# An antibody Fv modelled against nuclear receptor subfamily 1 group D member 1

The target sequence, from nuclear receptor subfamily 1 group D member 1, was: MKTSKSSAPGMTKSHSGVTKFSGMVLLCKVCGDVASGFHYGVHACEGCKGFFRRSIQQNIQYKKCLKNENCSIMRMNRNRCQQCRFKKCLSVGMSRDGIFLV

The starting Fv was: VH: EVQLQQSGTVLARPGASVKMSCKASGYTLTNYLMHWVKQRPGQGLEWIGTILLRYNYLSYNQKFKGKAKLTAVTSASTAYMEVSSLTNEDSAVYYCTRGKLGYGFAMEYWGQGTSVTVSS VL: DVLMTQTPLSLPVSLGDQASISCRSSQSLLDSNGDTFLEWYLQKPGQSPKLLIYKVSNRESGVPDRFSGSGSGTDFTLKISRVEAEDLGVYYCFQHEYAPTFGGGTKLEIK

Predicted starting complex, target first:
Amino acid sequence: MKTSKSSAPGMTKSHSGVTKFSGMVLLCKVCGDVASGFHYGVHACEGCKGFFRRSIQQNIQYKKCLKNENCSIMRMNRNRCQQCRFKKCLSVGMSRDGIFLV
Amino acid sequence: EVQLQQSGTVLARPGASVKMSCKASGYTLTNYLMHWVKQRPGQGLEWIGTILLRYNYLSYNQKFKGKAKLTAVTSASTAYMEVSSLTNEDSAVYYCTRGKLGYGFAMEYWGQGTSVTVSS
Amino acid sequence: DVLMTQTPLSLPVSLGDQASISCRSSQSLLDSNGDTFLEWYLQKPGQSPKLLIYKVSNRESGVPDRFSGSGSGTDFTLKISRVEAEDLGVYYCFQHEYAPTFGGGTKLEIK
């Protein structure tokens, strides 16, 4: 009958403590998957973290886009085009040297 | 202060090539996205392509693949664009631009433009 | 390619009027990360374009607060609350969620 008022994010009891927001989920700036942390200057998932690291280590030797560099990058399709994924990494500010932190 | 100084006006004949320059000062050329933009007389803006030297990144608008070639010489702090097989459709003002830090496809700084006129 | 349609093509105003410029994209610009990659540029007569607004609504440094951007999905608007002479020129919207494309431009001019 009475709604349980908001549980603090630090764990207060009602499993139903239903608010529209049960908790904050940080999204990967590249693909929109759940972020695992702050990597290369942005919130990113493990997949995009690893992809960016490999891309800068390989001196950008990935396949050219077959779809006119117009690929949407989402969790479900992010591996389909390396060029467009890397463009997105750069577009959102990923950097090895923390250029965006200064 | 950030400045992008572009090379001067070019008059060219059809079939030739032109290589224009964009000298960057006030920042490290290799660390920022640089874009090239075309503006034909009386018409709007068209993105040509983007280069980032730090990661050997190149990206071209499909319409300009094979037509435009983006390069740079780090020691001269200068980017270049070569436009080949010129036709009247290539008569335009060409801009180089530098992306915003952390949001590099927003074009924060612009050169003054290089005017190219192709006539027989 | 994403088509960016601006209306009107020409917008005559008196100084001090409010101006409103529309930009519509052929597909949603909402990114999977929740951002929208849309900018506005002003090209004054005889000058290079200058960045005014990034990510729909954020004013670039030095841009007066009479400029405001809004919108989502496919519909975007730039408003100028009180037009001044220095605001005259051609306004372009720009998206880079996909292969980057500009709108066709809106010329703001005095009646």

The site centred on the target helix bearing Phe86, Lys87, Lys88, Leu90 and Ser91, flanked by loops around Lys29, Asn59 and Glu69. Numbering is sequential along each chain; antibody residues are marked VH or VL, and unmarked residues are the target's. All structures and outcomes were computed, and none was measured in an assay. Each mutant was made from, and compared with, the best design to that point, called the template.

## CDR-L1 and the surroundings of Leu90

The mutant with alanine in place of VL Ser32 was predicted to bind better and became the template. The serine had hydrogen-bonded to the backbone of Cys31 and Ile73, whereas alanine rested against Met74. A small nonpolar group apparently suited this sulfur-rich spot, although contacts also shifted elsewhere.

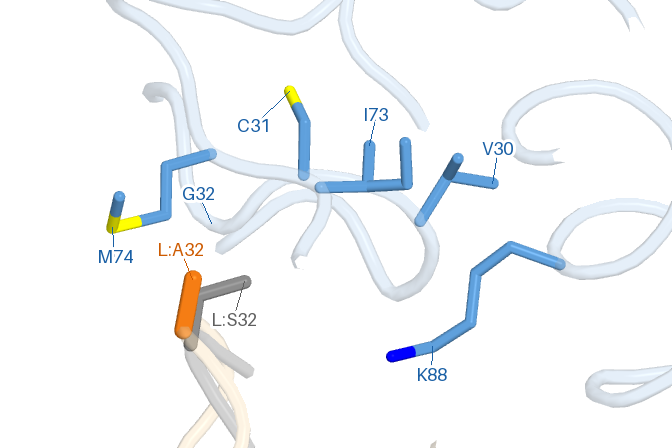
Alanine in place of VL Ser32 near Cys31, Ile73 and Met74, with the old side chain gray, the new one orange and target residues blue. Throughout, dashed lines are the polar contacts of just the one model drawn; some don't hold up in repeat predictions, and the text doesn't count them.

Phenylalanine in place of VH Leu33, with valine in place of VH Tyr55, brought a large predicted loss in complex formation. No reliable pose emerged. The leucine had only grazed Leu90, but the tyrosine had lain against Phe52, Ile56, Phe86 and Leu90 and hydrogen-bonded to the Arg96 backbone. Valine probably could not fill that hydrophobic patch, though either mutation may have been responsible.

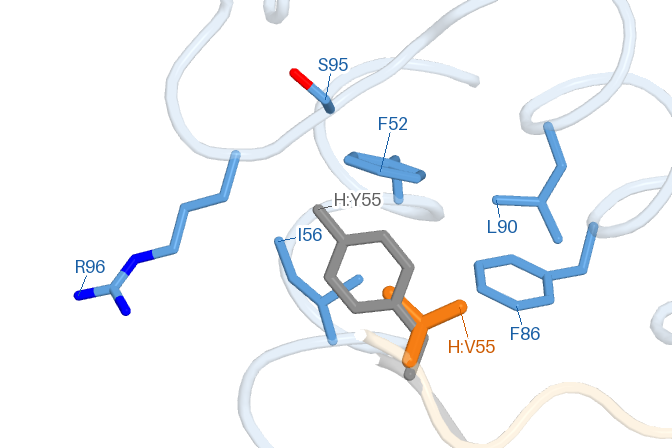
Valine in place of VH Tyr55, laid onto the earlier pose beside Phe52, Ile56, Phe86 and Leu90.

With phenylalanine in place of VH Tyr55, alanine in place of VH Ser59 and aspartate in place of VH Tyr103, predicted binding was far weaker than the template's. Again the complex could not be placed with confidence. The mutations removed the hydroxyls that had bonded to Arg96 and Glu69 and introduced a charge near Ser91; their effects could not be separated.

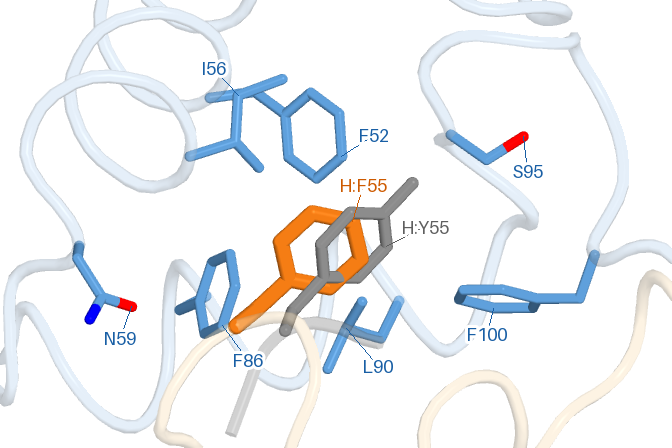
Phenylalanine in place of VH Tyr55, with Phe52, Ile56, Phe86 and Leu90.

The mutant with arginine in place of VH Leu33 was predicted to bind far worse and was dropped. This mutation alone left no dependable pose, despite the leucine's marginal contact with Leu90. A long, charged side chain may have fitted poorly near Leu90 and Lys87, or disturbed the antibody's own packing.

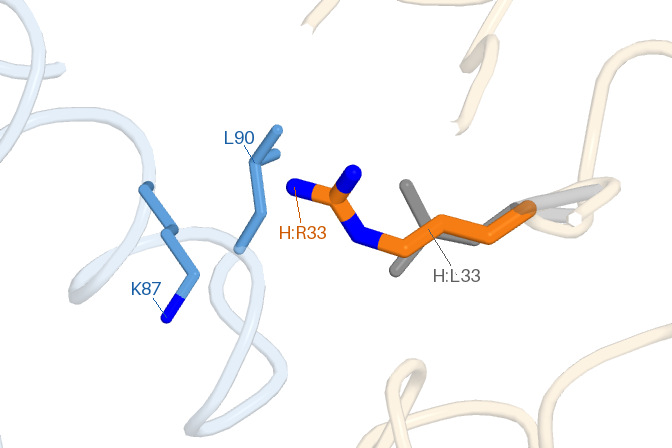
Arginine in place of VH Leu33, laid onto the earlier pose near Lys87 and Leu90.

## CDR-H3, CDR-L3 and the polar rim

Isoleucine in place of both VH Leu101 and VH Tyr103, with asparagine in place of VL His96, gave a predicted gain in complex formation, and all three were carried forward. VH residue 101 exchanged contact with the target's Leu101 for Leu90, while VH residue 103 still only brushed Ser91. VL Asn96 bonded to Lys87 through its side chain, where histidine had used its backbone. VH Gly102 also gained main-chain hydrogen bonds with Leu90 and Ser91, suggesting that CDR-H3 sat better on the helix, though no single mutation could be credited.

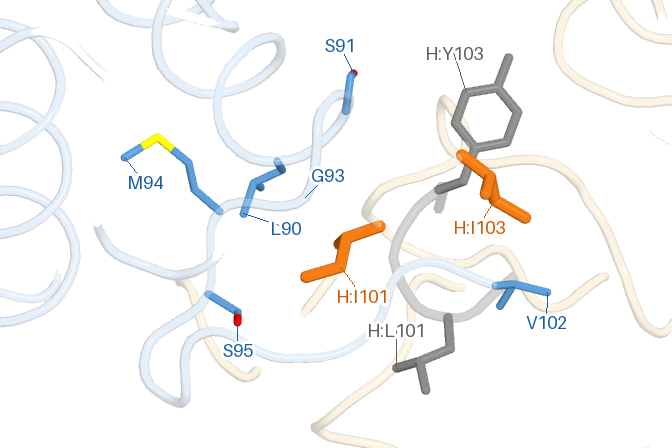
Isoleucine in place of VH Leu101 and VH Tyr103 near Leu90, Ser91 and Gly93, with the old binder laid onto the new pose.

The mutant carrying threonine in place of VH Asn56 and aspartate in place of VH Gly104 was expected to bind far less strongly than the template. Threonine still hydrogen-bonded to Asn59, but lost asparagine's packing and backbone contact there. Aspartate lacked the glycine's main-chain bond with Ser91, and the bond from VH Gly102 to Leu90 also disappeared. A side chain at VH position 104 may have unseated the loop.

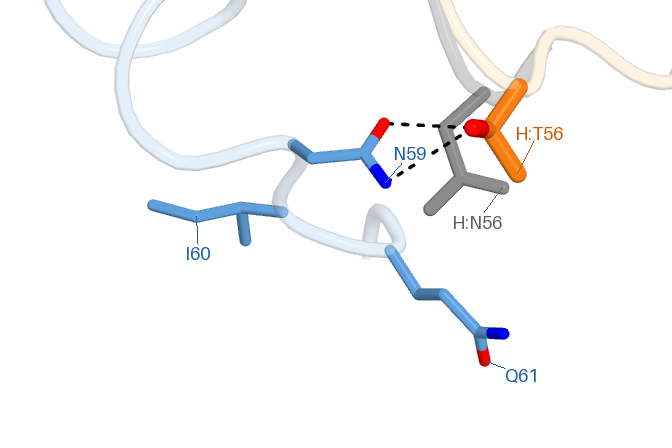
Threonine in place of VH Asn56, with Asn59, Ile60 and Gln61.

Glycine in place of VL Pro100 meant neither gain nor loss in predicted binding, and the template stood. Proline had scarcely reached Lys87, and glycine made no lasting contact, consistent with a peripheral position.

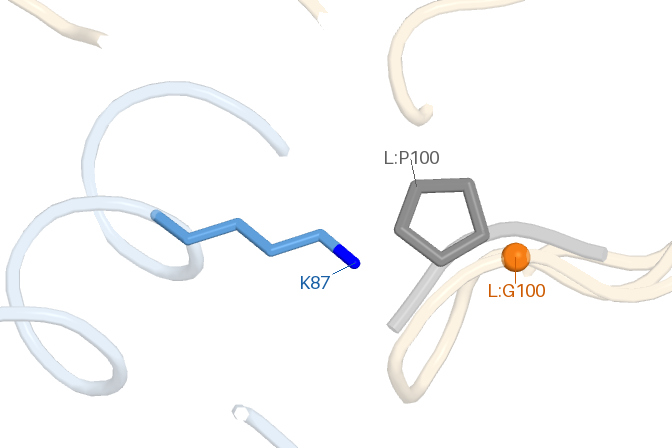
Glycine in place of VL Pro100, beside Lys87.

Glutamine in place of VH Asn56, with serine in place of VL Ala32, caused a large computed loss in complex formation. Glutamine hydrogen-bonded to Asn59 and Gln61 but no longer packed against Asn59. Serine regained its bonds to the Cys31 and Ile73 backbone and touched Met74. The contacts did not explain so large a loss, although the reversion undid a mutation that had helped by itself.

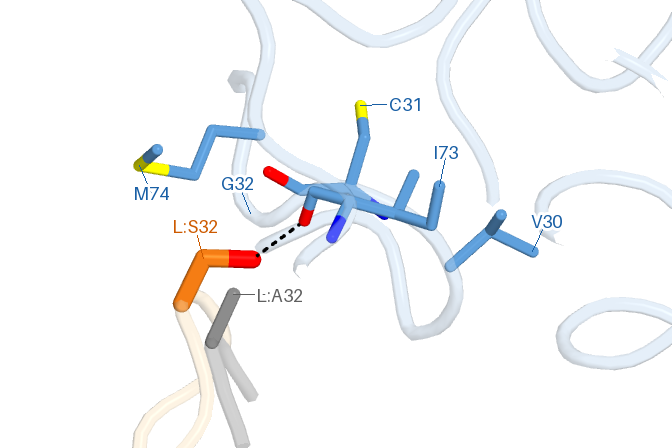
Serine in place of VL Ala32, with Cys31, Ile73 and Met74.

With arginine in place of VH Phe105, the Fv was predicted to bind much less strongly than the template. The ring had covered Lys87, Leu90 and Ser91; arginine merely skimmed Ser91. Lost nonpolar packing, perhaps compounded by a positive charge near Lys87, was the likely cause.

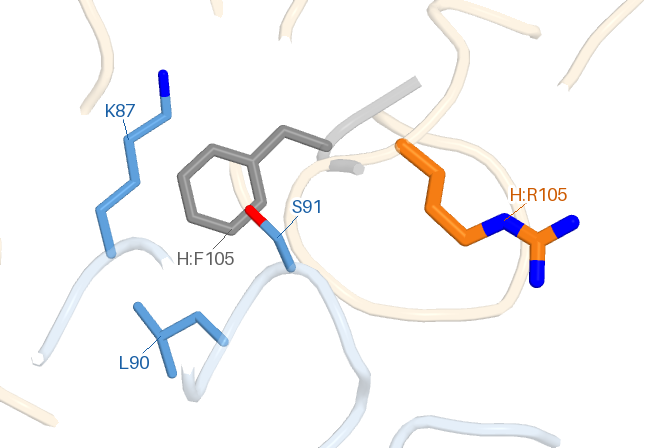
Arginine in place of VH Phe105, with Lys87, Leu90 and Ser91.

The mutant with arginine in place of VH Lys100 and alanine in place of VL Asn33 was predicted to bind better and became the template. Arginine gave up the lysine's contact with Val102. Alanine stayed against Lys29 without asparagine's hydrogen bond to its backbone, and VH Ile101 gained contact with Gly93. Slightly altered seating may have helped, but the contacts offered no clear explanation.

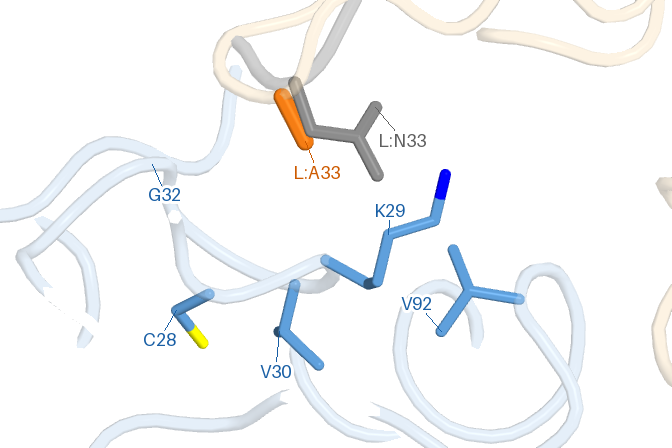
Alanine in place of VL Asn33, with Cys28, Lys29 and Val30.

## Side-chain size along the helix and its flanking loops

Tyrosine in place of VH Arg100, with valine in place of VH Phe105, produced a predicted loss in complex formation. Tyrosine just reached the target's Leu101, where arginine had made no stable contact, while valine lost all the ring's packing on the helix. Both replacements of VH Phe105 had thus uncovered the same surface, although this one was not tested alone.

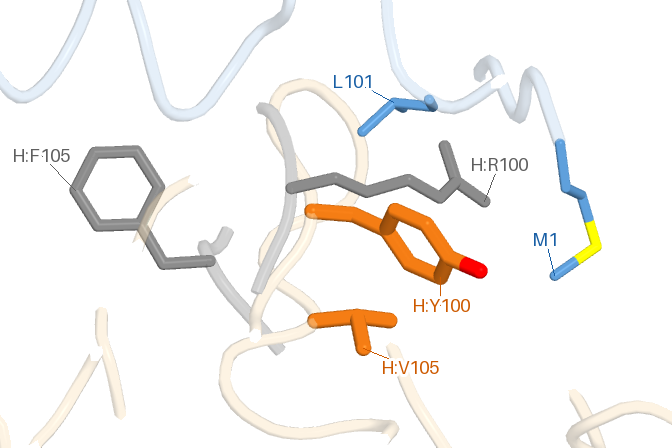
Valine in place of VH Phe105 and tyrosine in place of VH Arg100, with the target's Met1 and Leu101 and the old binder laid onto the new pose.

Leucine in place of both VH Tyr57 and VH Arg100, with valine in place of VH Ile101, left predicted binding weaker than the template's. VH Leu57 retained Leu90 but lost Phe86 and Lys87, and VH Val101 retained Leu90 but lost Gly93. VH Leu100 added only a glancing contact with the target's Leu101. The smaller side chains probably covered too little of the helix.

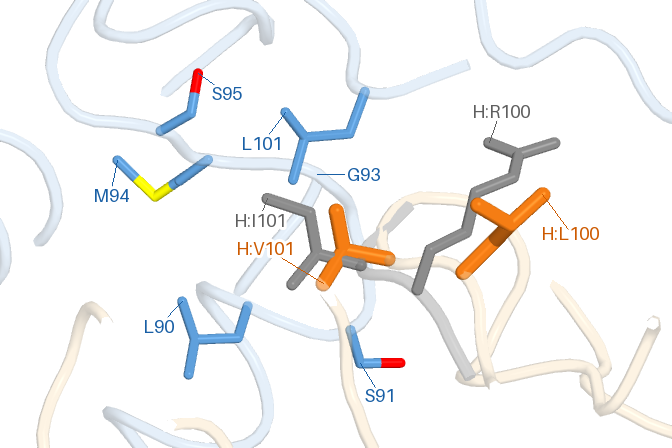
Valine in place of VH Ile101 and leucine in place of VH Arg100, with Leu90, Gly93 and the target's Leu101.

The mutant with leucine in place of VL Ala32 was predicted to bind worse and was set aside. Leucine still met Met74 but traded Cys31 for Gly32, and the distant VH Asn56 lost contacts with Asn59. The extra bulk may have shifted the Fv, suggesting that this spot favored smallness as well as nonpolarity.

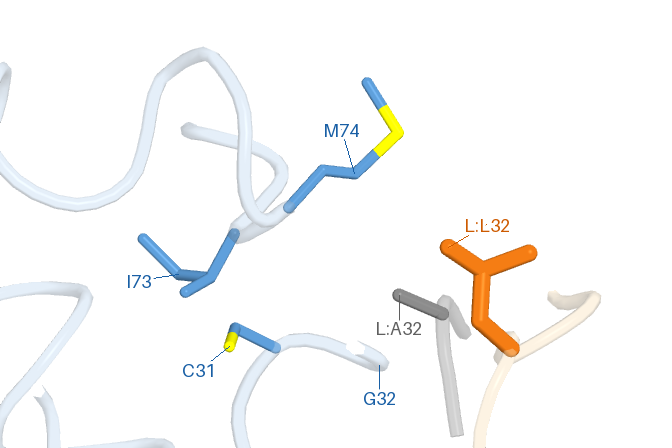
Leucine in place of VL Ala32, with Cys31, Gly32 and Met74.

Proline in place of VH Asn31, methionine in place of VH Leu52 and glycine in place of VH Asn56 made no appreciable difference to modelled complex formation, and were not retained. Proline settled more closely against the target's Leu101, and methionine, like leucine, hardly met Leu90. Glycine abandoned the hydrogen bonds and packing with Asn59 and Gln61, so these were either dispensable or offset by the other mutations.

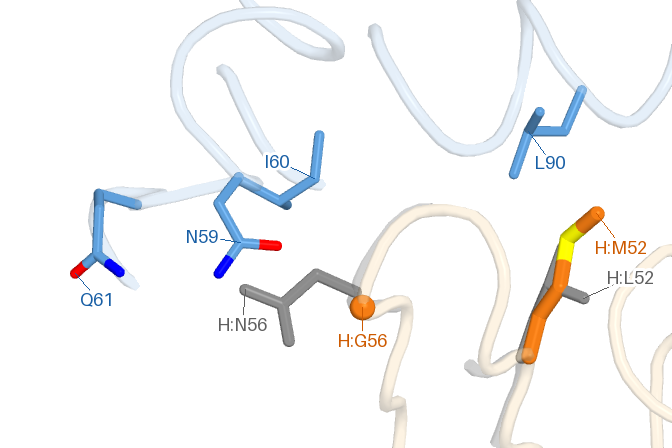
Glycine in place of VH Asn56 and methionine in place of VH Leu52, with Asn59, Gln61 and Leu90.

With leucine in place of VL Tyr98, the Fv was expected to bind about as strongly as the template, which was kept. Leucine lost the contacts with Cys71 and Ser72, including a hydrogen bond, but preserved packing on Asn70 and the main-chain bond to Lys87. The ring and hydroxyl apparently added little.

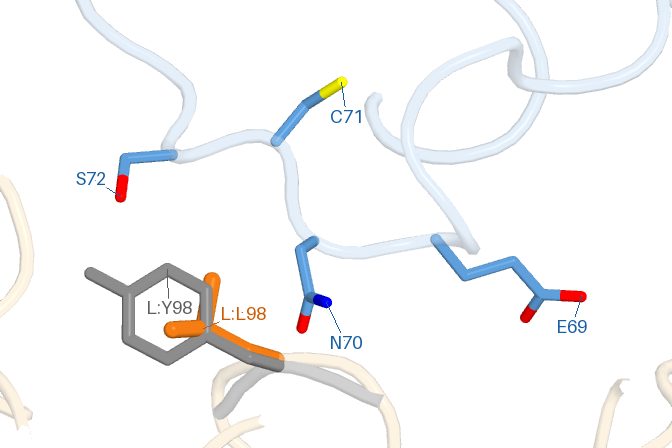
Leucine in place of VL Tyr98, with Asn70, Cys71 and Ser72.

The mutant with isoleucine in place of both VH Tyr57 and VL Asp35 was predicted to bind worse and was dropped. VH Ile57 held Phe86 and Leu90 but, like leucine before it, missed Lys87. VL Ile35 lay against Lys29 but could not replace the aspartate's salt bridge. Either loss could have accounted for the result.

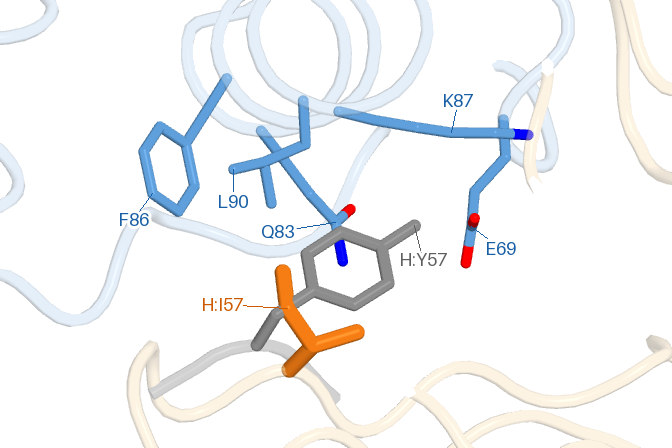
Isoleucine in place of VH Tyr57, with Phe86, Lys87 and Leu90.

Arginine in place of VH Gly102, with phenylalanine in place of VH Ile103, led to a predicted loss in complex formation. The glycine's main-chain bonds with Leu90 and Ser91 gave way to faint contacts scattered from Leu90 to Val102. Phenylalanine gained a main-chain bond with Ser91, seemingly too little to compensate. Glycine probably allowed a close approach that arginine prevented.

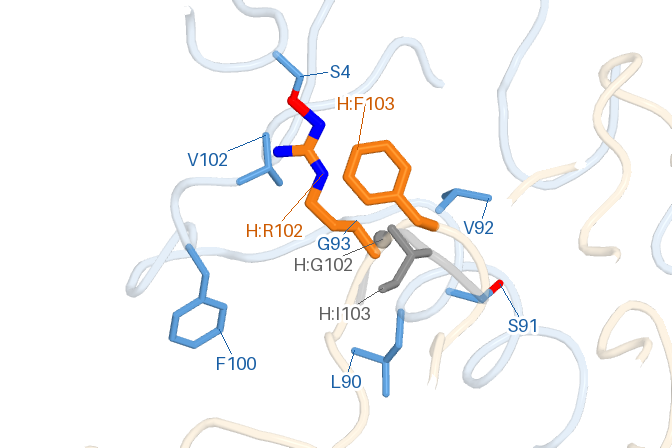
Arginine in place of VH Gly102 and phenylalanine in place of VH Ile103, with Leu90, Ser91, Val92 and Gly93.

## What the target asked of a binder

The best design carried VH Arg100, VH Ile101, VH Ile103, VL Ala32, VL Ala33 and VL Asn96. It had a confidently modelled interface and was predicted to bind far better than the starting Fv.

Its sequence was: VH: EVQLQQSGTVLARPGASVKMSCKASGYTLTNYLMHWVKQRPGQGLEWIGTILLRYNYLSYNQKFKGKAKLTAVTSASTAYMEVSSLTNEDSAVYYCTRGRIGIGFAMEYWGQGTSVTVSS VL: DVLMTQTPLSLPVSLGDQASISCRSSQSLLDAAGDTFLEWYLQKPGQSPKLLIYKVSNRESGVPDRFSGSGSGTDFTLKISRVEAEDLGVYYCFQNEYAPTFGGGTKLEIK

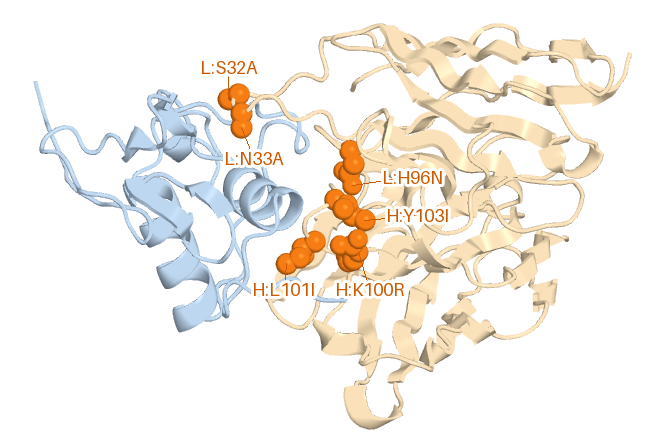
The whole final complex, with the target pale blue, the binder pale orange and side chains that differ from the start as orange spheres.

The predictions favored broad nonpolar coverage around Leu90: aromatic rings at VH positions 55, 57 and 105, with isoleucine at VH position 101. Glycines at VH positions 102 and 104 accompanied main-chain bonding to the helix. In VL, alanine suited position 32 beside Cys31 and Met74, while Asp31, Asp35 and Glu97 of that chain formed salt bridges with Lys29 or Lys88, and VL Asn96 bonded to Lys87. Of these preferences, only VH Phe105 and VL Ala32 were isolated by single mutations. VL Tyr98 and VL Pro100 each tolerated a smaller residue.

The predictions argued against arginine at VH position 33 or 105 and against serine or leucine at VL position 32. Less certainly, they disfavored replacing the CDR-H2 tyrosines or CDR-H3 glycines, removing the charge of VL Asp35, or placing threonine or glutamine at VH position 56. Overall, they favored a close fit to the helix over additional hydrogen bonds at the rim.